The target was the bacterial small ribosomal subunit protein bS16, with this sequence: MSTSMRLKRFGSKKRPDYRIVVMDSRSATNSRTIEEVGQYHPIAEKDKQVVLNVEKIKDWLAKGAQPSDTVKHLLNSNGVTITRTVQE

The binder was a nanobody of 126 residues, which started as: QVQLVESGGGLVQAGDSLRLSCAASGRTDDIVTMAWFRQAPGKEREFVAAIILIFNLTYYADSVRGRFTISKDNAKNTVNLRMNSLKSEDTAIYYCAAGDSLDGMLVSLEENYDYWGQGTQVTVSS

Folding the sequences together gives this model.
Amino acid sequence: MSTSMRLKRFGSKKRPDYRIVVMDSRSATNSRTIEEVGQYHPIAEKDKQVVLNVEKIKDWLAKGAQPSDTVKHLLNSNGVTITRTVQE
Amino acid sequence: QVQLVESGGGLVQAGDSLRLSCAASGRTDDIVTMAWFRQAPGKEREFVAAIILIFNLTYYADSVRGRFTISKDNAKNTVNLRMNSLKSEDTAIYYCAAGDSLDGMLVSLEENYDYWGQGTQVTVSS
């Protein structure tokens, strides 16, 4: 089973709010969320913006879950290292 | 609600440089990603470069990596594409695109962009 780890929007355009979720990579827009593993709150204070369940995240990555571009950035920036290519 | 206007296209010689600009207007506070795509005659539109604005994080197609640079100008609500060492293969209509959510898998996918400009022609003669 191919899985992905991506942001899923829960807020509105004016108040964006996201969950970090694992879902089936083959599914279309109506993909079923398998598990929530974190939160991203872009409009919160910096120290409250990112909430990670690090153990679950590491387990899913070890099982081959593919993180989205944005999730890779959030994980690397918050102590869960993923090898990436940085472009400036 | 958001309008994108590209500028800076034109006719140049191979090896030259060119700078494209994309100006966003309207409800621009909601925009979180911006990208450039291009379409040559008879070909499918392809990803060129993207930037996630809040992170200032950039991505490039392999065919342009090292030659093109995407950047933002916070003072003008604009995103620029500096194109160096241009080749005839870079001849295309260049489209600016913008998205208002971070929930896409890859910034290179057209489905992540809700707003599109009309395009600007870049022609590279040999």

We number both chains sequentially, not by an antibody scheme. The site offered hydrophobic surface at target L7, Y18, Y40 and L74, a helix bearing D69, T70 and H73, and basic residues including R6, R9, K13 and K14. The nanobody's CDR1 lay by the lysines, CDR2 met the helix, and CDR3 reached across the strands. Every structure here was predicted, and every effect on binding was judged from the computed interface rather than measured.

The first candidate carried the binder swaps D30N+M105F+N112I. In CDR1, D30 had rested against target K13. In CDR3, M105 had lain on target S4, R6 and S68, with a backbone hydrogen bond to D69, while N112 had no steady contact. Following these swaps, the complex showed improved predicted binding, and this became the working design.

N30 hydrogen-bonded to the backbone of target K13 and touched K14 and P16, while F105 reached target R26 and P67 as well as S4, R6 and S68. The pose shifted too, bringing CDR2 onto target T70 and costing binder D100 its contacts with target R9 and K13. The broad aromatic ring may have helped, but this candidate alone could not divide the credit.

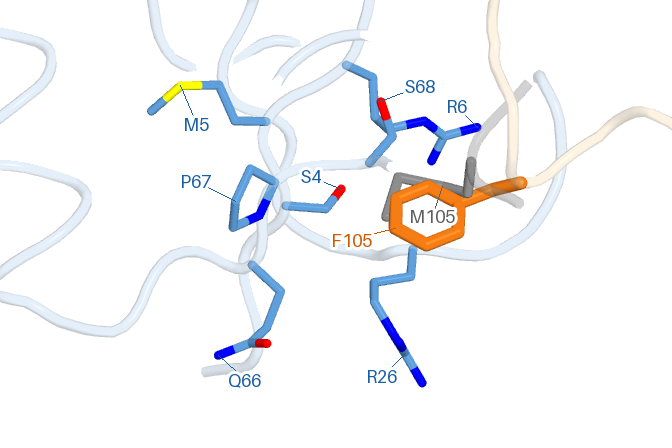
M105F is shown with the old side chain in gray, the new one in orange, and target residues including S4, R6, R26, P67 and S68 in blue. In every panel, a dashed line is a polar contact in that particular model; some don't hold up in repeat predictions, and the text doesn't count them.

Next came D29L+N30V+L102I. Binder D29 had no steady partner, N30 held the target's K13 loop, and L102 in CDR3 sat against target L7, Y18 and Y40. Predicted binding after these swaps was far worse than that of the working design. No reliable pose emerged, so there were no new contacts to read. Isoleucine branches closer to the backbone than leucine and may have fitted that hydrophobic patch poorly, though the CDR1 swaps could also have been responsible.

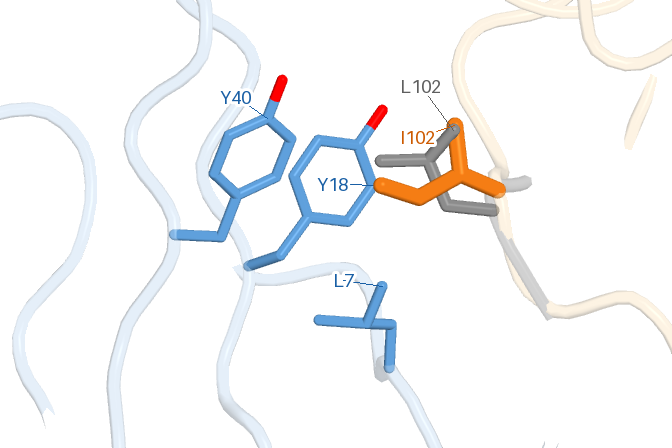
L102I is shown with target L7, Y18 and Y40.

N30S changed only the asparagine that bonded to target K13 and touched K14 and P16. In terms of modelled binding, it left the nanobody about on par with the working design, and it was not kept. The shorter serine only grazed K13 and P16, which suggested that the hydrogen bond contributed little.

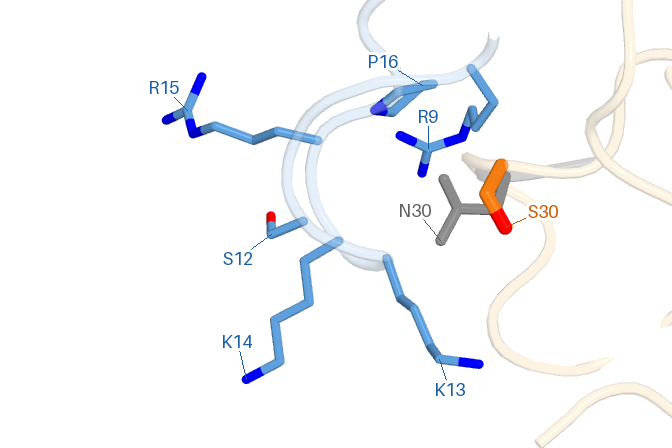
N30S is shown with target R9 and the loop from S12 to P16.

N30D+I31V+F105M restored two starting residues and trimmed binder I31, which had no steady contact. N30 had held the target's K13 loop, and F105 had covered target S4, R6, R26, P67 and S68. Following these swaps, the complex showed impaired predicted binding. D30 merely brushed K13 and P16, and M105 retained only R6. Losing the ring's coverage was a plausible cause, although it was not isolated here.

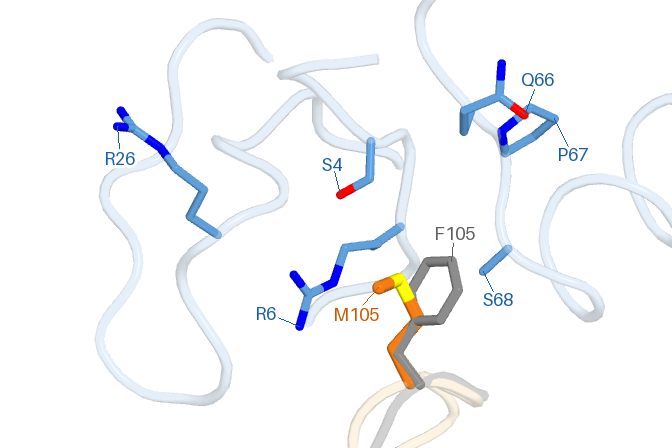
F105M is shown with target S4, R6, R26, Q66, P67 and S68.

N30M put a flexible, nonpolar side chain in place of the amide bonded to target K13. Computed binding after this swap was about level with that of the working design, which kept N30. Methionine lay along target K13, K14 and P16 without the hydrogen bond, so this loop seemed to accept quite different neighbours.

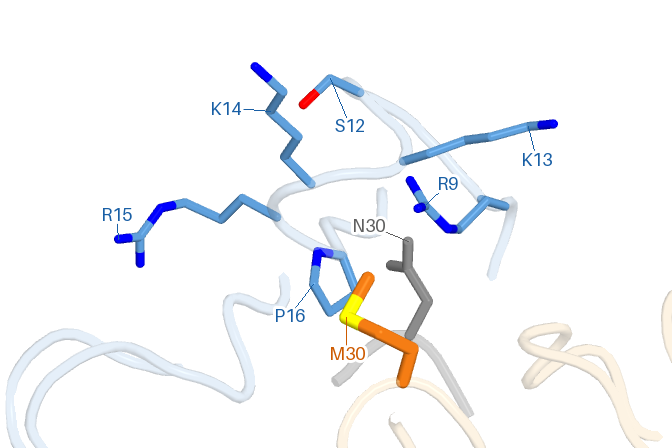
N30M is shown beside target residues including K13, K14 and P16.

V32M lengthened a CDR1 residue that had only grazed target Y18. In terms of predicted binding, it made the nanobody superior to the working design, and it was carried forward. M32 settled against target P16. Its extra reach probably let it make a nonpolar contact with the proline ring that valine was too short for.

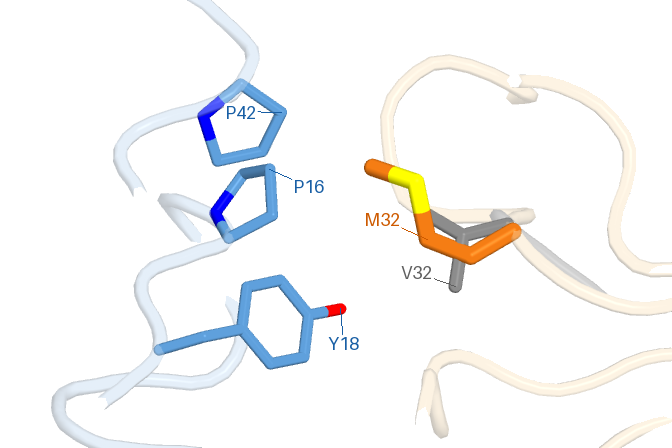
V32M is shown with target P16, Y18 and P42.

F55Y added a hydroxyl to the CDR2 ring that nestled among target Y40, T70, H73 and L74. Following this swap, predicted binding was severely impaired, and the nanobody could not be placed with confidence. The likely explanation was a snug, largely hydrophobic site with no room or hydrogen-bond partner for the added oxygen.

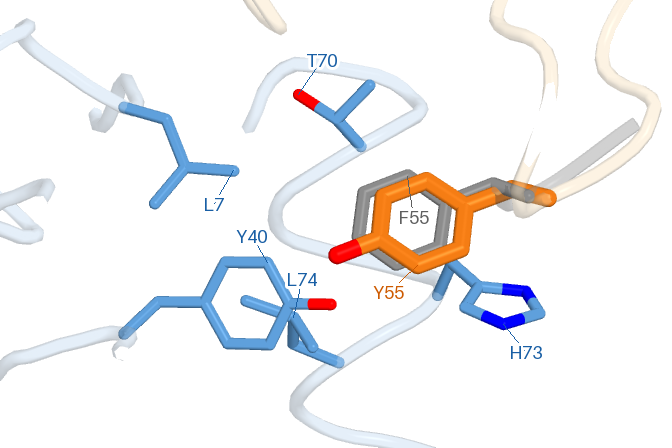
F55Y is laid onto the earlier design's pose, with target L7, Y40, T70, H73 and L74.

D29N+I52L+L106V touched all three binder loops. D29 had brushed target P16, I52 had leaned on T70, and L106 had met A28. Binding after these swaps was predicted to be far worse than that of the working design. With no dependable pose, contacts could not explain the loss. Reshaping either hydrophobic side chain might have spoiled the fit, conservative as the swaps looked.

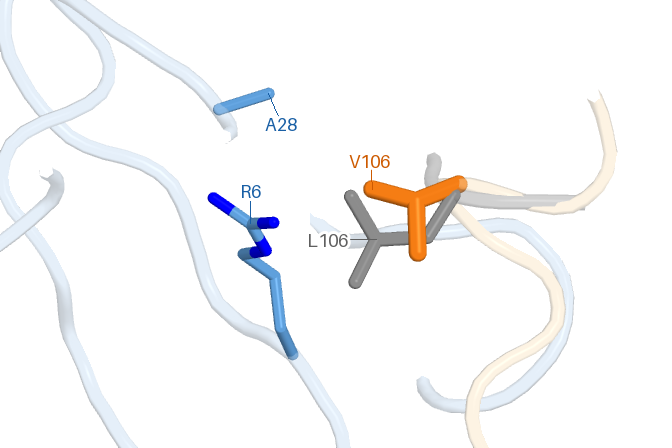
L106V is laid onto the earlier design's pose, with target R6 and A28.

F105A removed the ring that now lay across target S4, R6, P67 and S68. In terms of expected binding, it made the nanobody inferior to the working design. Alanine kept only a glancing contact with R6. As a single swap, this gave us direct support for the idea that covering that surface mattered.

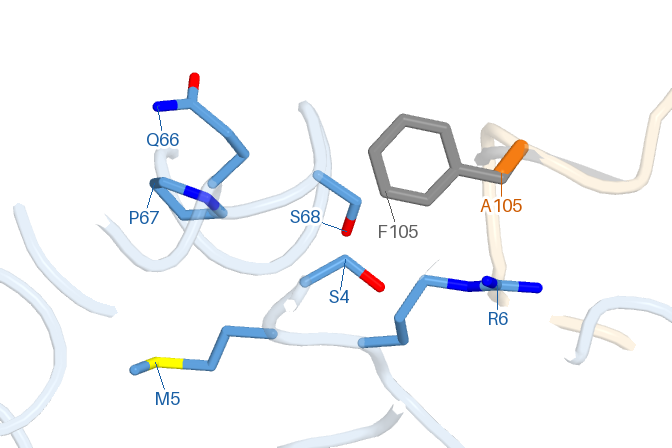
F105A is shown with target S4 to R6 and Q66 to S68.

In N30D+T33S+F105M, the outgoing N30 had engaged target K13 and P16, T33 had no steady contact, and F105 had spanned target S4, R6, P67 and S68. Following these swaps, the complex showed weaker predicted binding. D30 formed a salt bridge with target R9, and M105 touched S4, R6 and S68 but missed P67. The new charge pair apparently did not make up for what was lost, perhaps chiefly the flat ring.

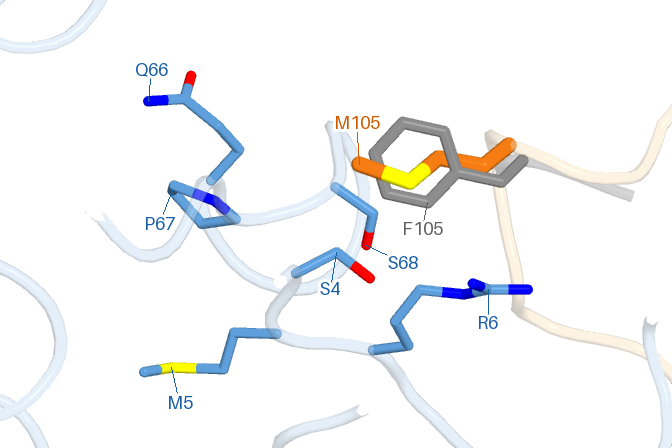
F105M is shown with target S4, M5, R6, Q66, P67 and S68.

Then came L57G+Y59N+L102Y. In CDR2, L57 had rested on target D69 and T70, and Y59 on D69, while L102 occupied the patch formed by target L7, Y18 and Y40. Modelled binding after these swaps fell far below that of the working design, and no credible pose was found. Stripping side-chain bulk from beside the helix could have done this, as could crowding the patch with tyrosine.

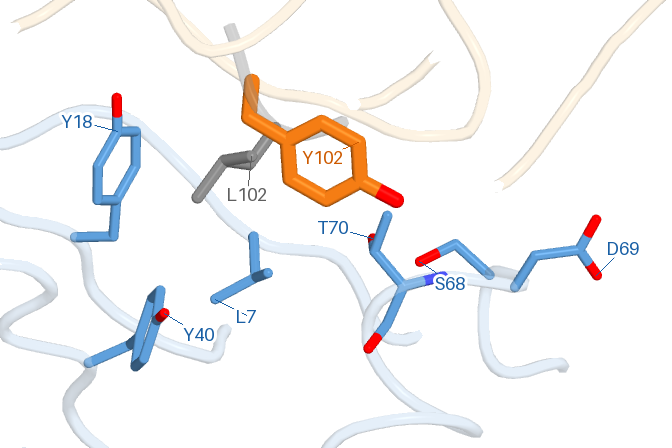
L102Y is laid onto the earlier design's pose, with target L7, Y18, Y40 and S68 to T70.

L109F enlarged a CDR3 residue that had just reached target T29. In terms of predicted binding, it left the nanobody roughly equal to the working design, and it was not adopted. The ring did lie against target A28 and T29, but added contact at this loop seemed to be worth little.

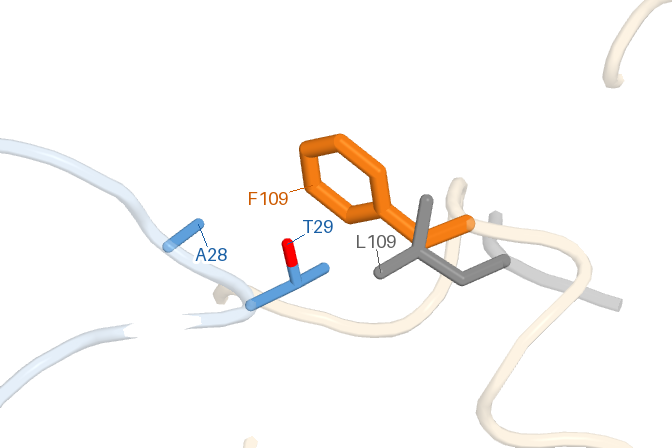
L109F is shown with target A28 and T29.

F55L+Y59R+L106F replaced the ring among target Y40, T70, H73 and L74, the tyrosine on target D69, and the leucine by target A28. Following these swaps, computed binding was greatly impaired, with no trustworthy pose to inspect. Arginine might in principle have paired with D69, but no benefit was evident. A poorer fit at binder position 55 would agree with F55Y, though any of the three swaps could have contributed.

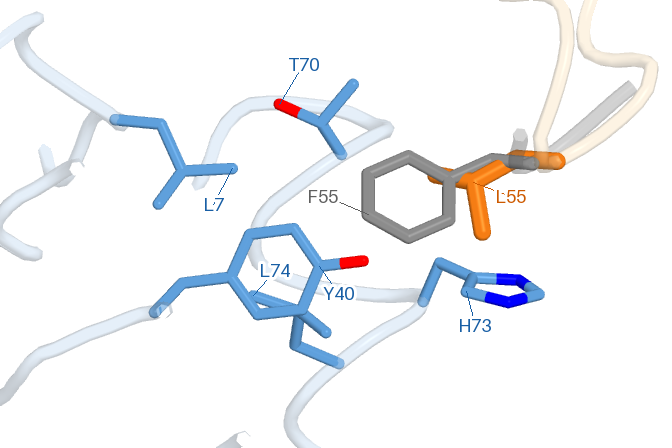
F55L is laid onto the earlier design's pose, with target L7, Y40, T70, H73 and L74.

D29G removed an acidic CDR1 side chain that had only skimmed target P16. Predicted binding afterwards was on par with that of the working design, which stayed as it was. Glycine skimmed P16 too, so the aspartate was probably doing little at the interface.

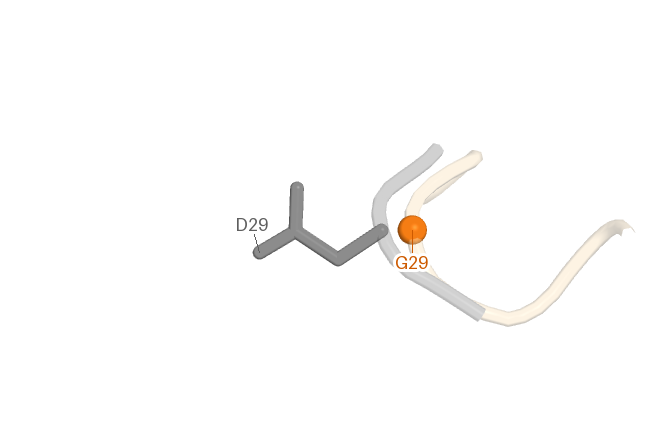
D29G is shown with no target residue close enough to be drawn.

F55E put a carboxylate where the ring had met target Y40, T70, H73 and L74. In terms of modelled binding, it made the nanobody far inferior to the working design. Glutamate held on to H73 alone, and binder I52 lost its contact with target T70. A charge is costly to bury, and as with tyrosine, this site appeared to reject a polar group.

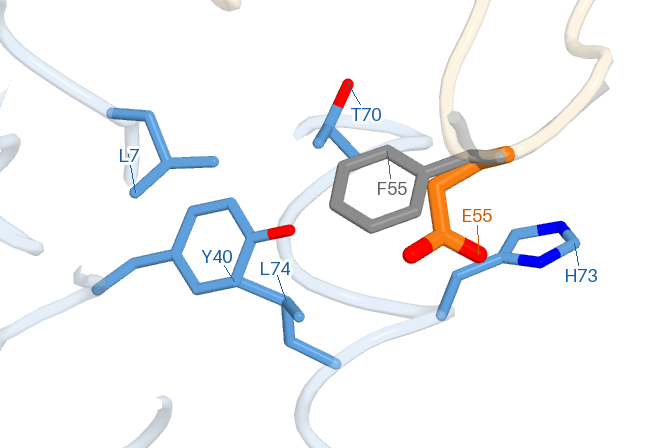
F55E is shown with target L7, Y40, T70, H73 and L74.

F105L exchanged the ring over target S4, R6, P67 and S68 for a branched aliphatic side chain. Following this swap, the complex showed poorer predicted binding. Leucine reached only R6. Taken with the alanine and methionine candidates, this implied that hydrophobicity alone was not enough, and that the ring's breadth or flatness counted.

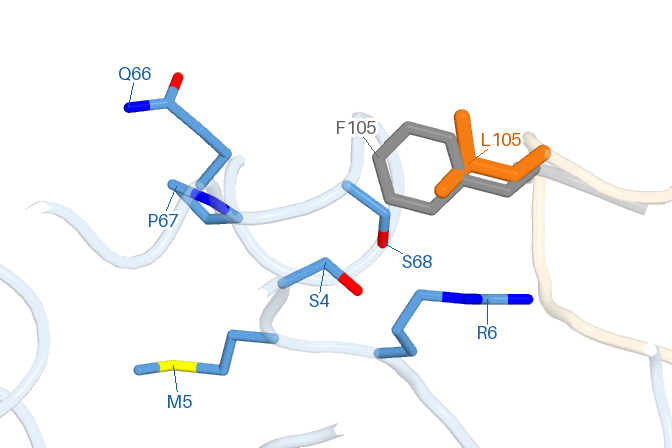
F105L is shown against target residues including S4, R6, P67 and S68.

G104N added a side chain to a CDR3 glycine that had lightly touched target S68 and T70. Binding after this swap was predicted to be better than that of the working design, and the candidate took its place. N104 lay against target D69 and hydrogen-bonded to the backbone of D69 and T70. Binder Y59 also gained a hydrogen bond to D69, while F105 lost target P67. Backbone groups at the start of a helix often lack partners, and the small amide probably supplied one.

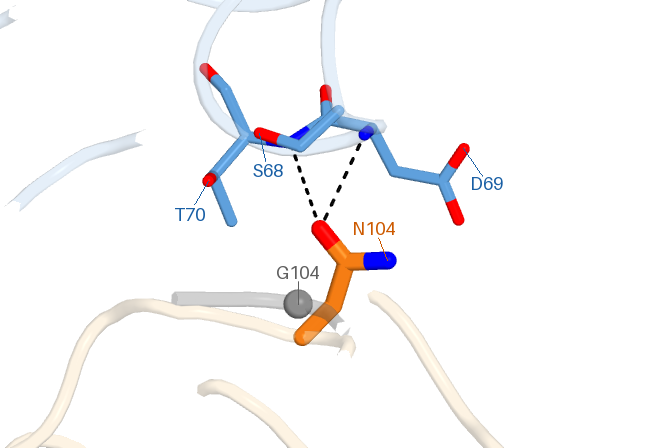
G104N is shown with target S68, D69 and T70.

T33N altered a CDR1 residue with no steady target contact. In terms of computed binding, it left the nanobody level with the working design, and it was not retained. Asparagine found no partner either, which presumably explained the indifference.

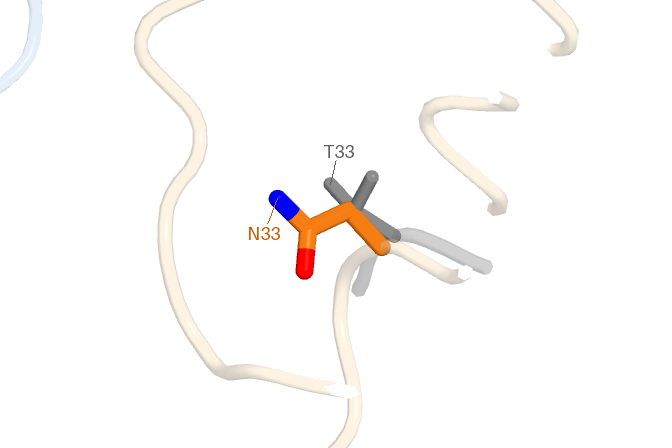
T33N is shown with no target residue near enough to appear.

L109S put a small polar residue in place of the leucine that brushed target T29. Following this swap, predicted binding was essentially unchanged, and the working design kept its leucine. Serine made no steady contact, although binder N104 gained a hydrogen bond to target D69. With both a larger and a smaller residue tolerated, position 109 looked peripheral.

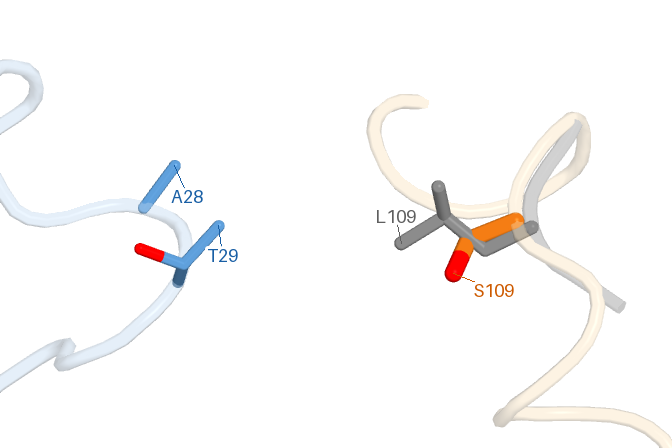
L109S is shown with target A28 and T29.

The best design overall therefore carried D30N+V32M+G104N+M105F+N112I. Its predicted binding was far better than that of the starting nanobody, though confidence in the modelled interface was only moderate.

Its sequence was: QVQLVESGGGLVQAGDSLRLSCAASGRTDNIMTMAWFRQAPGKEREFVAAIILIFNLTYYADSVRGRFTISKDNAKNTVNLRMNSLKSEDTAIYYCAAGDSLDNFLVSLEEIYDYWGQGTQVTVSS

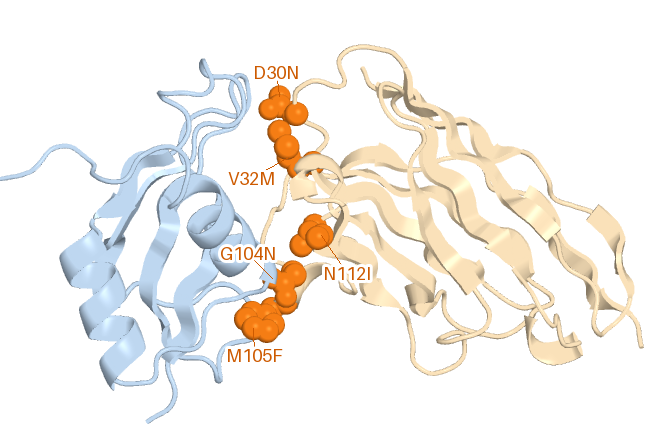
The whole final complex is shown with the target in pale blue, the binder in pale orange, and the side chains that differ from the start as orange spheres.

So what did this target want from a binder? The predictions favored phenylalanine at binder position 55, against target Y40, T70, H73 and L74, and another at 105, over target R6 and S68. They favored asparagine at 104 to bond with the helix backbone, and a long nonpolar side chain at 32, where methionine finally touched target P16 and P42.

Around these, binder L102 covered target L7, Y18 and Y40, while binder I52, L57 and Y59 lined the helix. They seemed worth preserving, though they were only ever changed in combinations. Binder D100 and D103 ended in salt bridges with target R9 and R6, respectively, but were never varied. The single swaps at binder positions 29, 30, 33 and 109 made little difference, and I112 had no demonstrated role. What the predictions argued against most clearly was a hydroxyl or a negative charge at 55, followed by a smaller, nonaromatic side chain at 105.